A review of minibinder mutants against a DUF3630 domain-containing protein

The target was a DUF3630 domain-containing protein from Bacteroidota, or one domain of it: MCYELKTQYGGTEAVIDDNCGVNKFYAIAKTLADDLQVTFLNQVDESQDLDWDFMYKQQFLTLHFNTFNGVSIVPRPLKKKNKEIAVVRELAHFLEKRIY

The starting design was an 87-residue minibinder: GVPVRVSEDEGKALLRAARRRAHVAQRRAANGEPVAPPSLKLTITVEDGRPYAEIRPLTPAELAAGKRYYDRKFDHDKRTVTVVLPQ

Folding the sequences together gives this model.
């Protein structure tokens, strides 16, 4: 189940699944890499957080997991652009249709 | 509010409910429908592997700054998750 939240910087976070374990994060990351040829540029792994950065259609994004947050896609706030929202929604729609 | 120790499952449920309420409020506002203004902040903090939950009113400074519904900050402080929501 996907939904959107506004971030404190005015961007749009897409919550892909707010009630899941870390295995869904890894499955989603593999789907992005395999099916959309995403390359994860910066992988931050801590005991309660995974933040893997990637570029997709000129937007700098993060695939986020936290035990409390679940899995989400969050734009990185270099410059806020209107196309950011469209790209985030495209990814959320693509991921929502798939089984993990 | 005062931080209260919660179980991991309680913290997840609190955050999930608050985030879904924030989403509904944001959608209603975007559609021009009436929605209560943001008034509360839920914070989940993990200290030494133990989650704590706090719900407090927004401060006057937060209200003046036009706080909106939002999720966890993407800074290096990964031990804190916040949501701003209507009452």
């Amino acid at each position: 189940m996907c939904y959107e939240l506004k971030t404190q910087y005015g961007g749009t976070e897409a919550v892909i699944d707010d009630n899941c374990g870390v295995n869904k994060f890894y499955a989603i990351a593999k789907t992005l890499a395999d099916d959309l040829q995403v390359t994860f540029l910066n992988q931050v792994d801590e005991s309660q957080d995974l933040d893997w950065d990637f570029m997709y259609k000129q937007q700098f994004l993060t695939l986020h997991f936290n035990t409390f947050n679940g899995v989400s896609i969050v734009p990185r706030p270099l410059k806020k652009k209107n196309k950011e929202i469209a790209v985030v929604r495209e990814l959320a729609h693509f991921l929502e249709k798939r089984i993990y | 509010g005062v931080p209260v120790r919660v179980s991991e499952d309680e913290g997840k449920a609190l955050l999930r409910a608050a985030r879904r309420r924030a989403h509904v409020a944001q959608r209603r506002a975007a559609n021009g429908e009436p929605v209560a203004p943001p008034s509360l902040k839920l914070t989940i903090t993990v200290e030494d592997g133990r989650p704590y939950a706090e719900i407090r009113p927004l401060t006057p400074a937060e209200l003046a700054a036009g706080k909106r519904y939002y999720d966890r900050k993407f800074d290096h402080d990964k031990r804190t998750v916040t949501v701003v929501l209507p009452q």

The site combined target strands and loops. The binder's E8, K12, L15, I44, V46 and P51 surrounded target F68, an aromatic loop residue. Further along binder helix 1, R16 and R20 met the target's D18–N19 loop, while H23 and Q26 hydrogen-bonded to the backbone of target E4 and K6, respectively. Below, residues belong to the binder unless marked as the target's. All structures and changes in binding were computed; none was measured.

1. R20F+Y69I altered helix 1 and strand 3. R20 had lain against target M1 and Y3 and formed a salt bridge with target D18, while Y69 had only grazed target K6 and T7. The mutant was predicted to bind worse than the starting design and could not be placed reliably on the target. Losing the salt bridge may have contributed, but the two mutations were not separated.

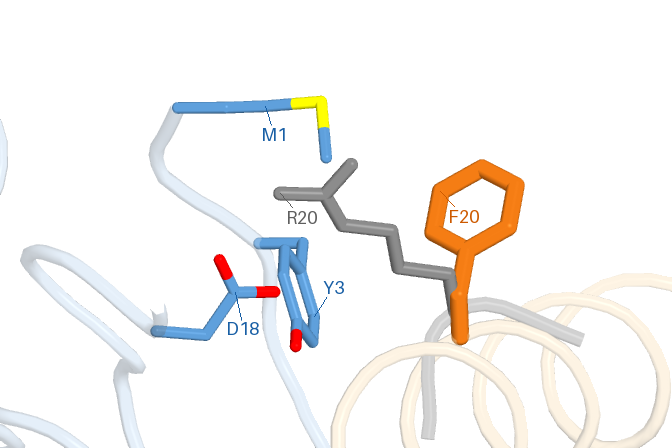
R20F is shown with the old side chain in gray, the new one in orange, and target M1, Y3 and D18 in blue. Each close-up shows one of several predicted models, with close polar atoms joined by dashes; some don't hold up in repeat predictions, and the text doesn't count them.

2. R16N shortened a helix 1 residue that had rested on target D18 and N19 and hydrogen-bonded to the latter. The result was a large predicted loss, with no dependable model of the complex. Asparagine can form hydrogen bonds, but it probably lacked the reach and positive charge that suited arginine to this acidic loop.

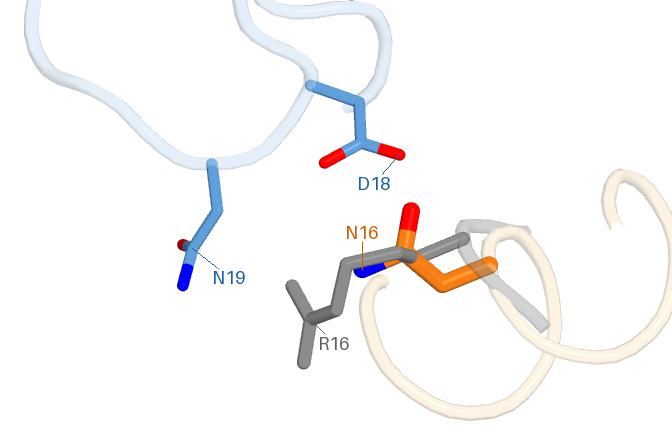
R16N is shown beside target D18 and N19.

3. R16Q+V81T replaced the same arginine at target D18 and N19, along with a strand 4 valine in marginal contact with target N66 and N69. The pair was predicted to impair binding, and its placement was uncertain. Glutamine, like asparagine, may have been too short and lacked the charge to replace arginine, although V81T could have shared the cost.

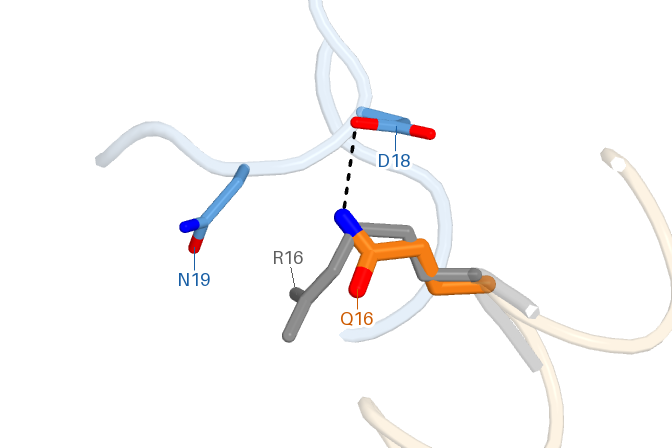
R16Q is shown with target D18 and N19.

4. R20V put a small, branched side chain where arginine had contacted target M1 and Y3 and paired with target D18. By the model, this mutant was less likely to bind. No reliable binding geometry emerged. Valine, like phenylalanine before it, could not form the salt bridge, which suggested that a nonpolar side chain was not enough here.

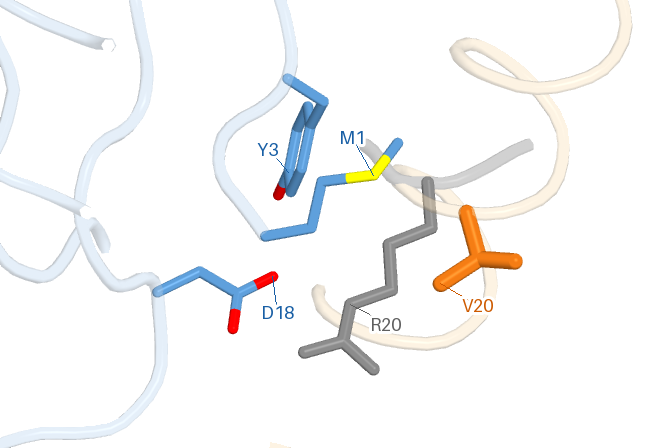
R20V is shown near target M1, Y3 and D18.

5. K12Q+R72M removed two positive charges. K12, in helix 1, had lain against target T67 and F68, and R72, in strand 3, had brushed target D51, H64 and N69. Binding was predicted to be far worse, and the model found no convincing arrangement of the chains. Poorer packing around target F68 or less attraction to the acidic target surface could have been responsible, but neither mutation was tested alone.

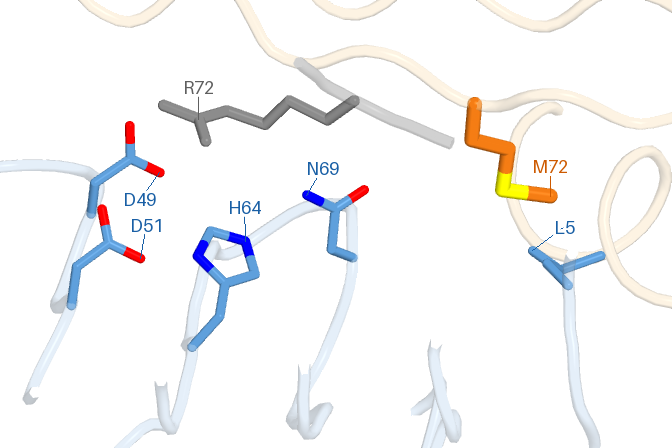
R72M is shown with the mutant laid onto the earlier design's pose, among target L5, D49, D51, H64 and N69.

6. E8R reversed the charge of a helix 1 residue that had touched target F68. The mutant was inferior by the score, so the starting design remained the running best. Its position on the target was unresolved, and the original contact offered no clear explanation. Another arginine may have been unfavorable in an already strongly basic helix.

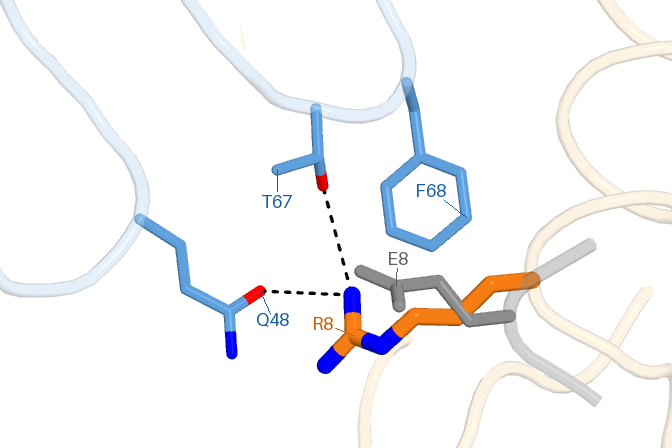
E8R is shown with target Q48, T67 and F68.

7. V81F enlarged the strand 4 residue that had scarcely reached target N66 and N69. It gave a large predicted gain and became the running best. F81 packed against target N66, F68 and N69. The ring probably filled space that valine had left open and gave target F68 an aromatic neighbor, burying more of its hydrophobic surface.

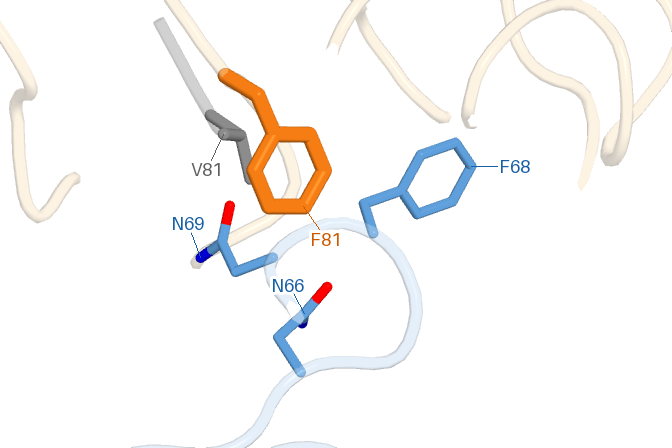
V81F is shown beside target N66, F68 and N69.

8. R19L+I44W changed helix 1 and strand 1. In the running best, R19 had touched target L5 and formed a salt bridge with target E13, and I44 had pressed against target F68. This mutant was far less likely to bind, by the model, and yielded no trustworthy complex. Leucine could not keep the salt bridge, and tryptophan may have crowded target F68, though its own effect was not isolated.

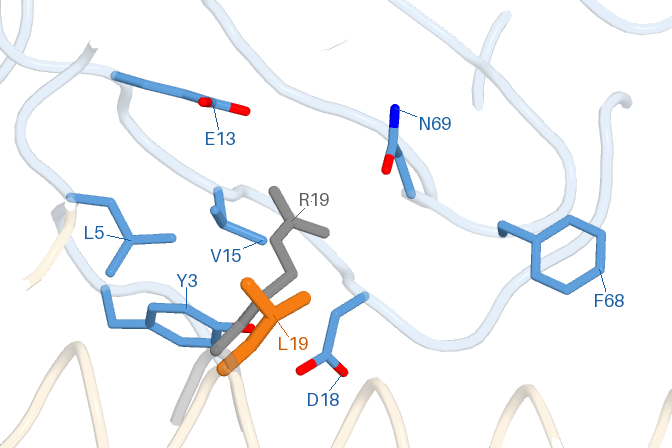
R19L is shown with the mutant laid onto the earlier design's pose, near target residues including Y3, L5, E13 and N69.

9. R19L alone removed the arginine's side chain from target L5 and E13 while leaving I44 intact. The predicted loss was again large. L19 contacted target Y3 and L5, but the salt bridge was gone. Elsewhere, R72 lost a hydrogen bond to target H64, and F74 exchanged contact with target V74 for target D49. Position 19 apparently needed a long, polar side chain, since nonpolar packing did not compensate.

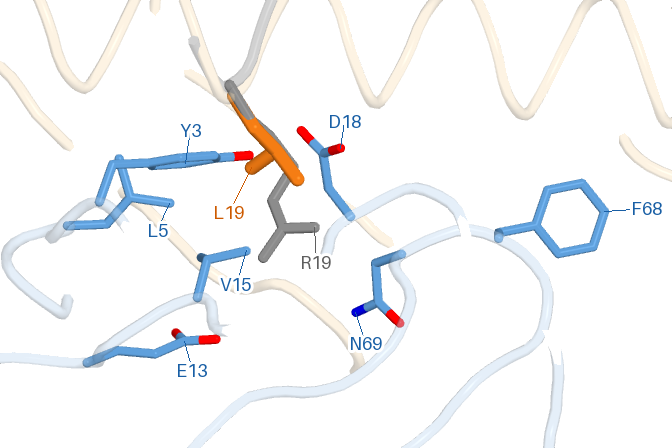
R19L is shown among target Y3, L5, E13, V15, D18, F68 and N69.

10. H76G removed the side chain of a loop residue that had made no consistent contact with the target. It was predicted to improve binding and was carried forward with V81F. G76 made no steady contact either, but strand 3 gained several: Y69 met target Q8, and Y70 touched target E13 and formed a backbone-to-backbone hydrogen bond with target K6. F74 lost contact with target V74. Glycine tolerates backbone angles that other residues resist, so it may have let the loop turn in a way that seated the strand better.

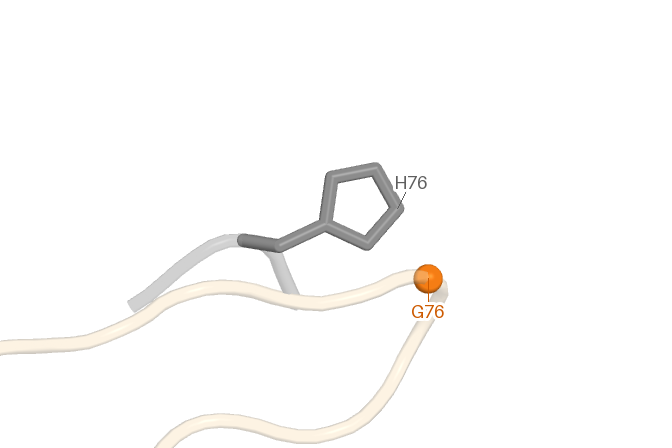
H76G is shown with the old binder laid onto the new pose and no target residue close enough to be drawn.

11. R68F+F74Y changed a loop residue that had skimmed target K6 and a strand 3 residue that had sat against target D49, H64 and N66. The mutant was superior by the score, and both mutations joined the running best. Binder F68 still made only glancing contact with target K6. Y74 stayed against target D49 and hydrogen-bonded to target D51 and H64, while D71 lost a hydrogen bond to target Q8. A hydroxyl added to this polar patch was a plausible source of the gain, but the credit could not be assigned to either mutation.

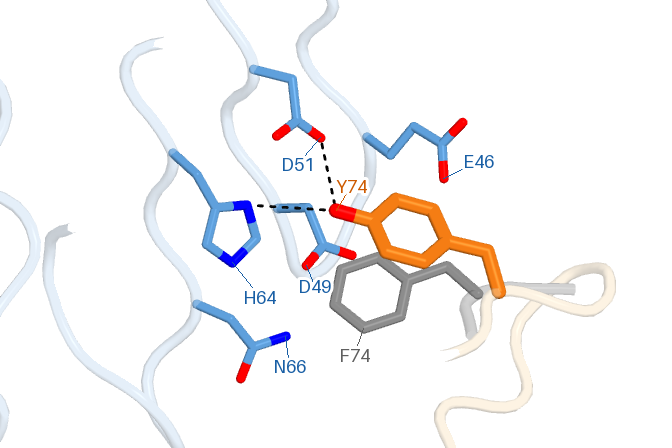
F74Y is shown with target E46, D49, D51, H64 and N66.

12. Y74R placed a positive charge where tyrosine had touched target D49 and hydrogen-bonded to target D51 and H64. Predicted binding was essentially unchanged, and Y74 was kept. R74 formed salt bridges with target E46, D49 and D51. These may only have offset the lost tyrosine contacts and the cost of stripping water from charged groups.

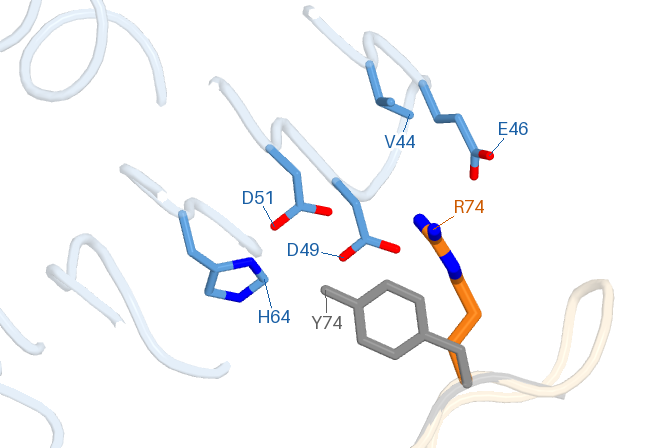
Y74R is shown near target V44, E46, D49, D51 and H64.

13. F81I exchanged the ring that had packed against target N66 and F68 for a branched aliphatic side chain. The mutation was predicted to impair binding. I81 made only faint contact with target F68 and N69. Together with the original valine, this suggested that hydrophobicity alone was insufficient and that the ring's reach or flat face mattered.

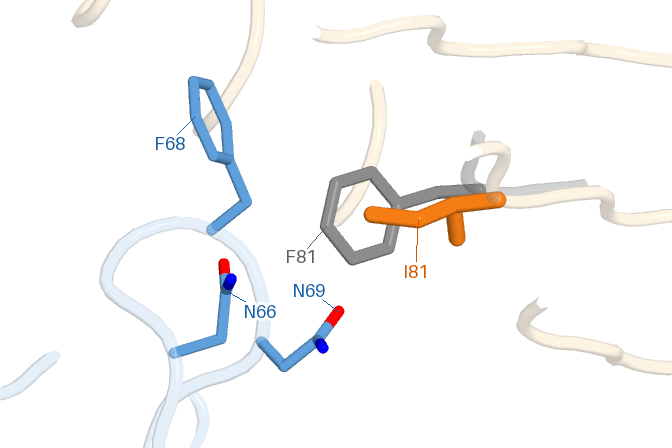
F81I is shown with target N66, F68 and N69.

14. L15F introduced a ring at a helix 1 position where leucine had fitted against target F68. This mutant was predicted to bind worse. Despite its size, F15 only grazed target F68 and N69. R19 gained contact with target Y3 and a hydrogen bond to the backbone of target F68, and Y70 gained a backbone hydrogen bond with target Q8, while Y69 lost contact with target T7. The ring probably fitted poorly and shifted the interface.

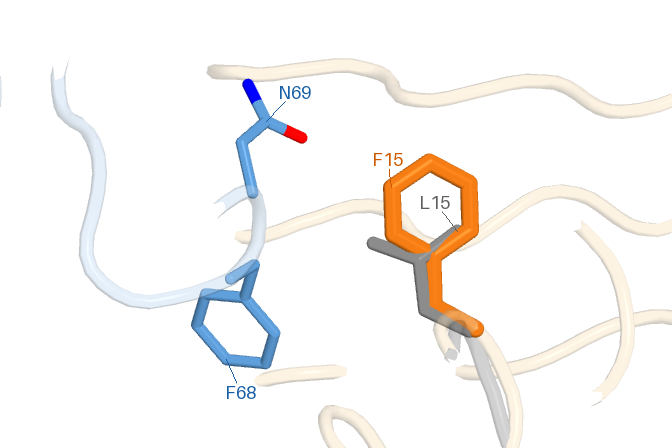
L15F is shown beside target F68 and N69.

15. K12F replaced the lysine lying along target T67 and F68 with an aromatic residue. A predicted loss followed. F12 kept both contacts, but E8 no longer packed against target F68, nor Y70 against target E13. The rigid ring may have disturbed packing that the flexible lysine allowed, or the charge itself may have helped.

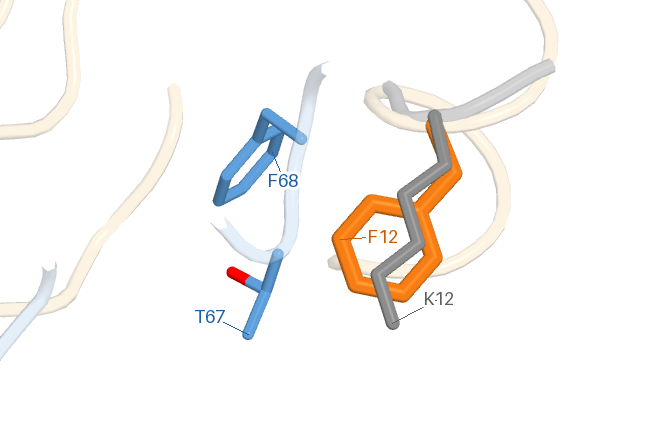
K12F is shown with target T67 and F68.

16. K12Y+Y70H changed the same lysine at target T67 and F68, together with a strand 3 tyrosine. Y70 had contacted target L5 and E13, paired with the backbone of target K6 and hydrogen-bonded to target N69. The mutant was far inferior by the score. Y12 kept the lysine's contacts, but E8 again lost target F68. H70 retained the packing and backbone pairing but hydrogen-bonded to target E13 instead of target N69. R19 gave up its packing on target N69 and its bond to that residue's backbone, forming a different hydrogen bond to it. An aromatic residue at position 12 and the rearrangement around target N69 may both have contributed.

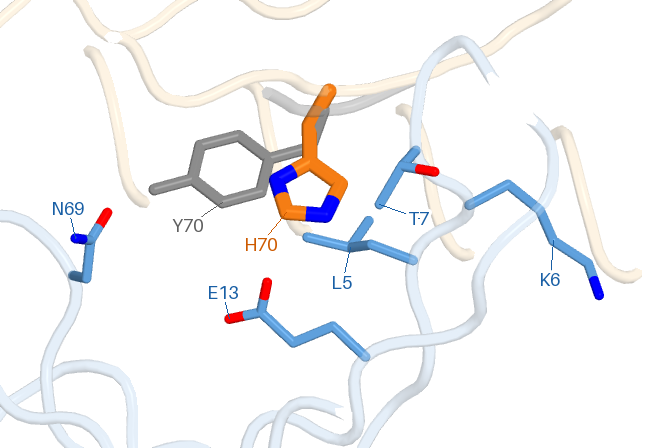
Y70H is shown among target L5, K6, T7, E13 and N69.

The best design overall was mutant 11, which carried R68F+F74Y+H76G+V81F. Its interface was modelled with confidence, and it was predicted to bind far better than the starting design.

Its sequence was: GVPVRVSEDEGKALLRAARRRAHVAQRRAANGEPVAPPSLKLTITVEDGRPYAEIRPLTPAELAAGKFYYDRKYDGDKRTFTVVLPQ

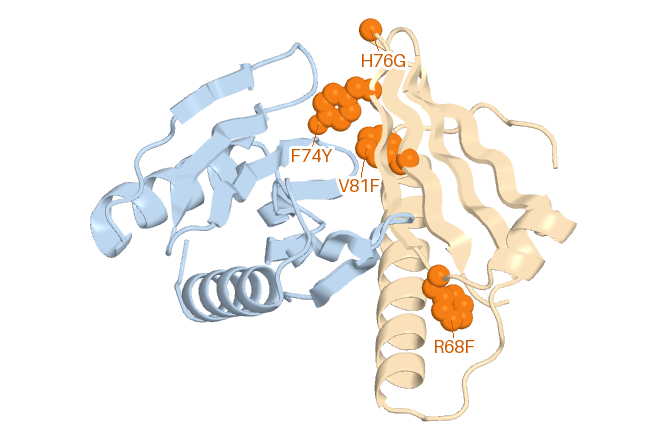
The whole final complex is shown with the target in pale blue, the binder in pale orange, and side chains that differ from the start as orange spheres.

The predictions favored a close fit around target F68, with phenylalanine at position 81, leucine at 15, lysine at 12 and glutamate at 8, alongside I44, V46 and P51. They also favored arginine at positions 16, 19 and 20, where long, charged side chains could reach the polar surface formed by target E13, D18, N19 and N69. Glycine was preferred to histidine at loop position 76, possibly because it helped Y70 pair with the backbone of target K6. At position 74, facing the acidic patch around target D49 and D51, tyrosine and arginine served about equally well.

By the model, the changes to avoid were shorter, neutral replacements for those three arginines, charge reversal at position 8, aromatic residues at 12 or 15, and small branched residues at 81. Substitutions at 44, 69, 70 and 72 lost ground only alongside other mutations, so the case against them was less certain.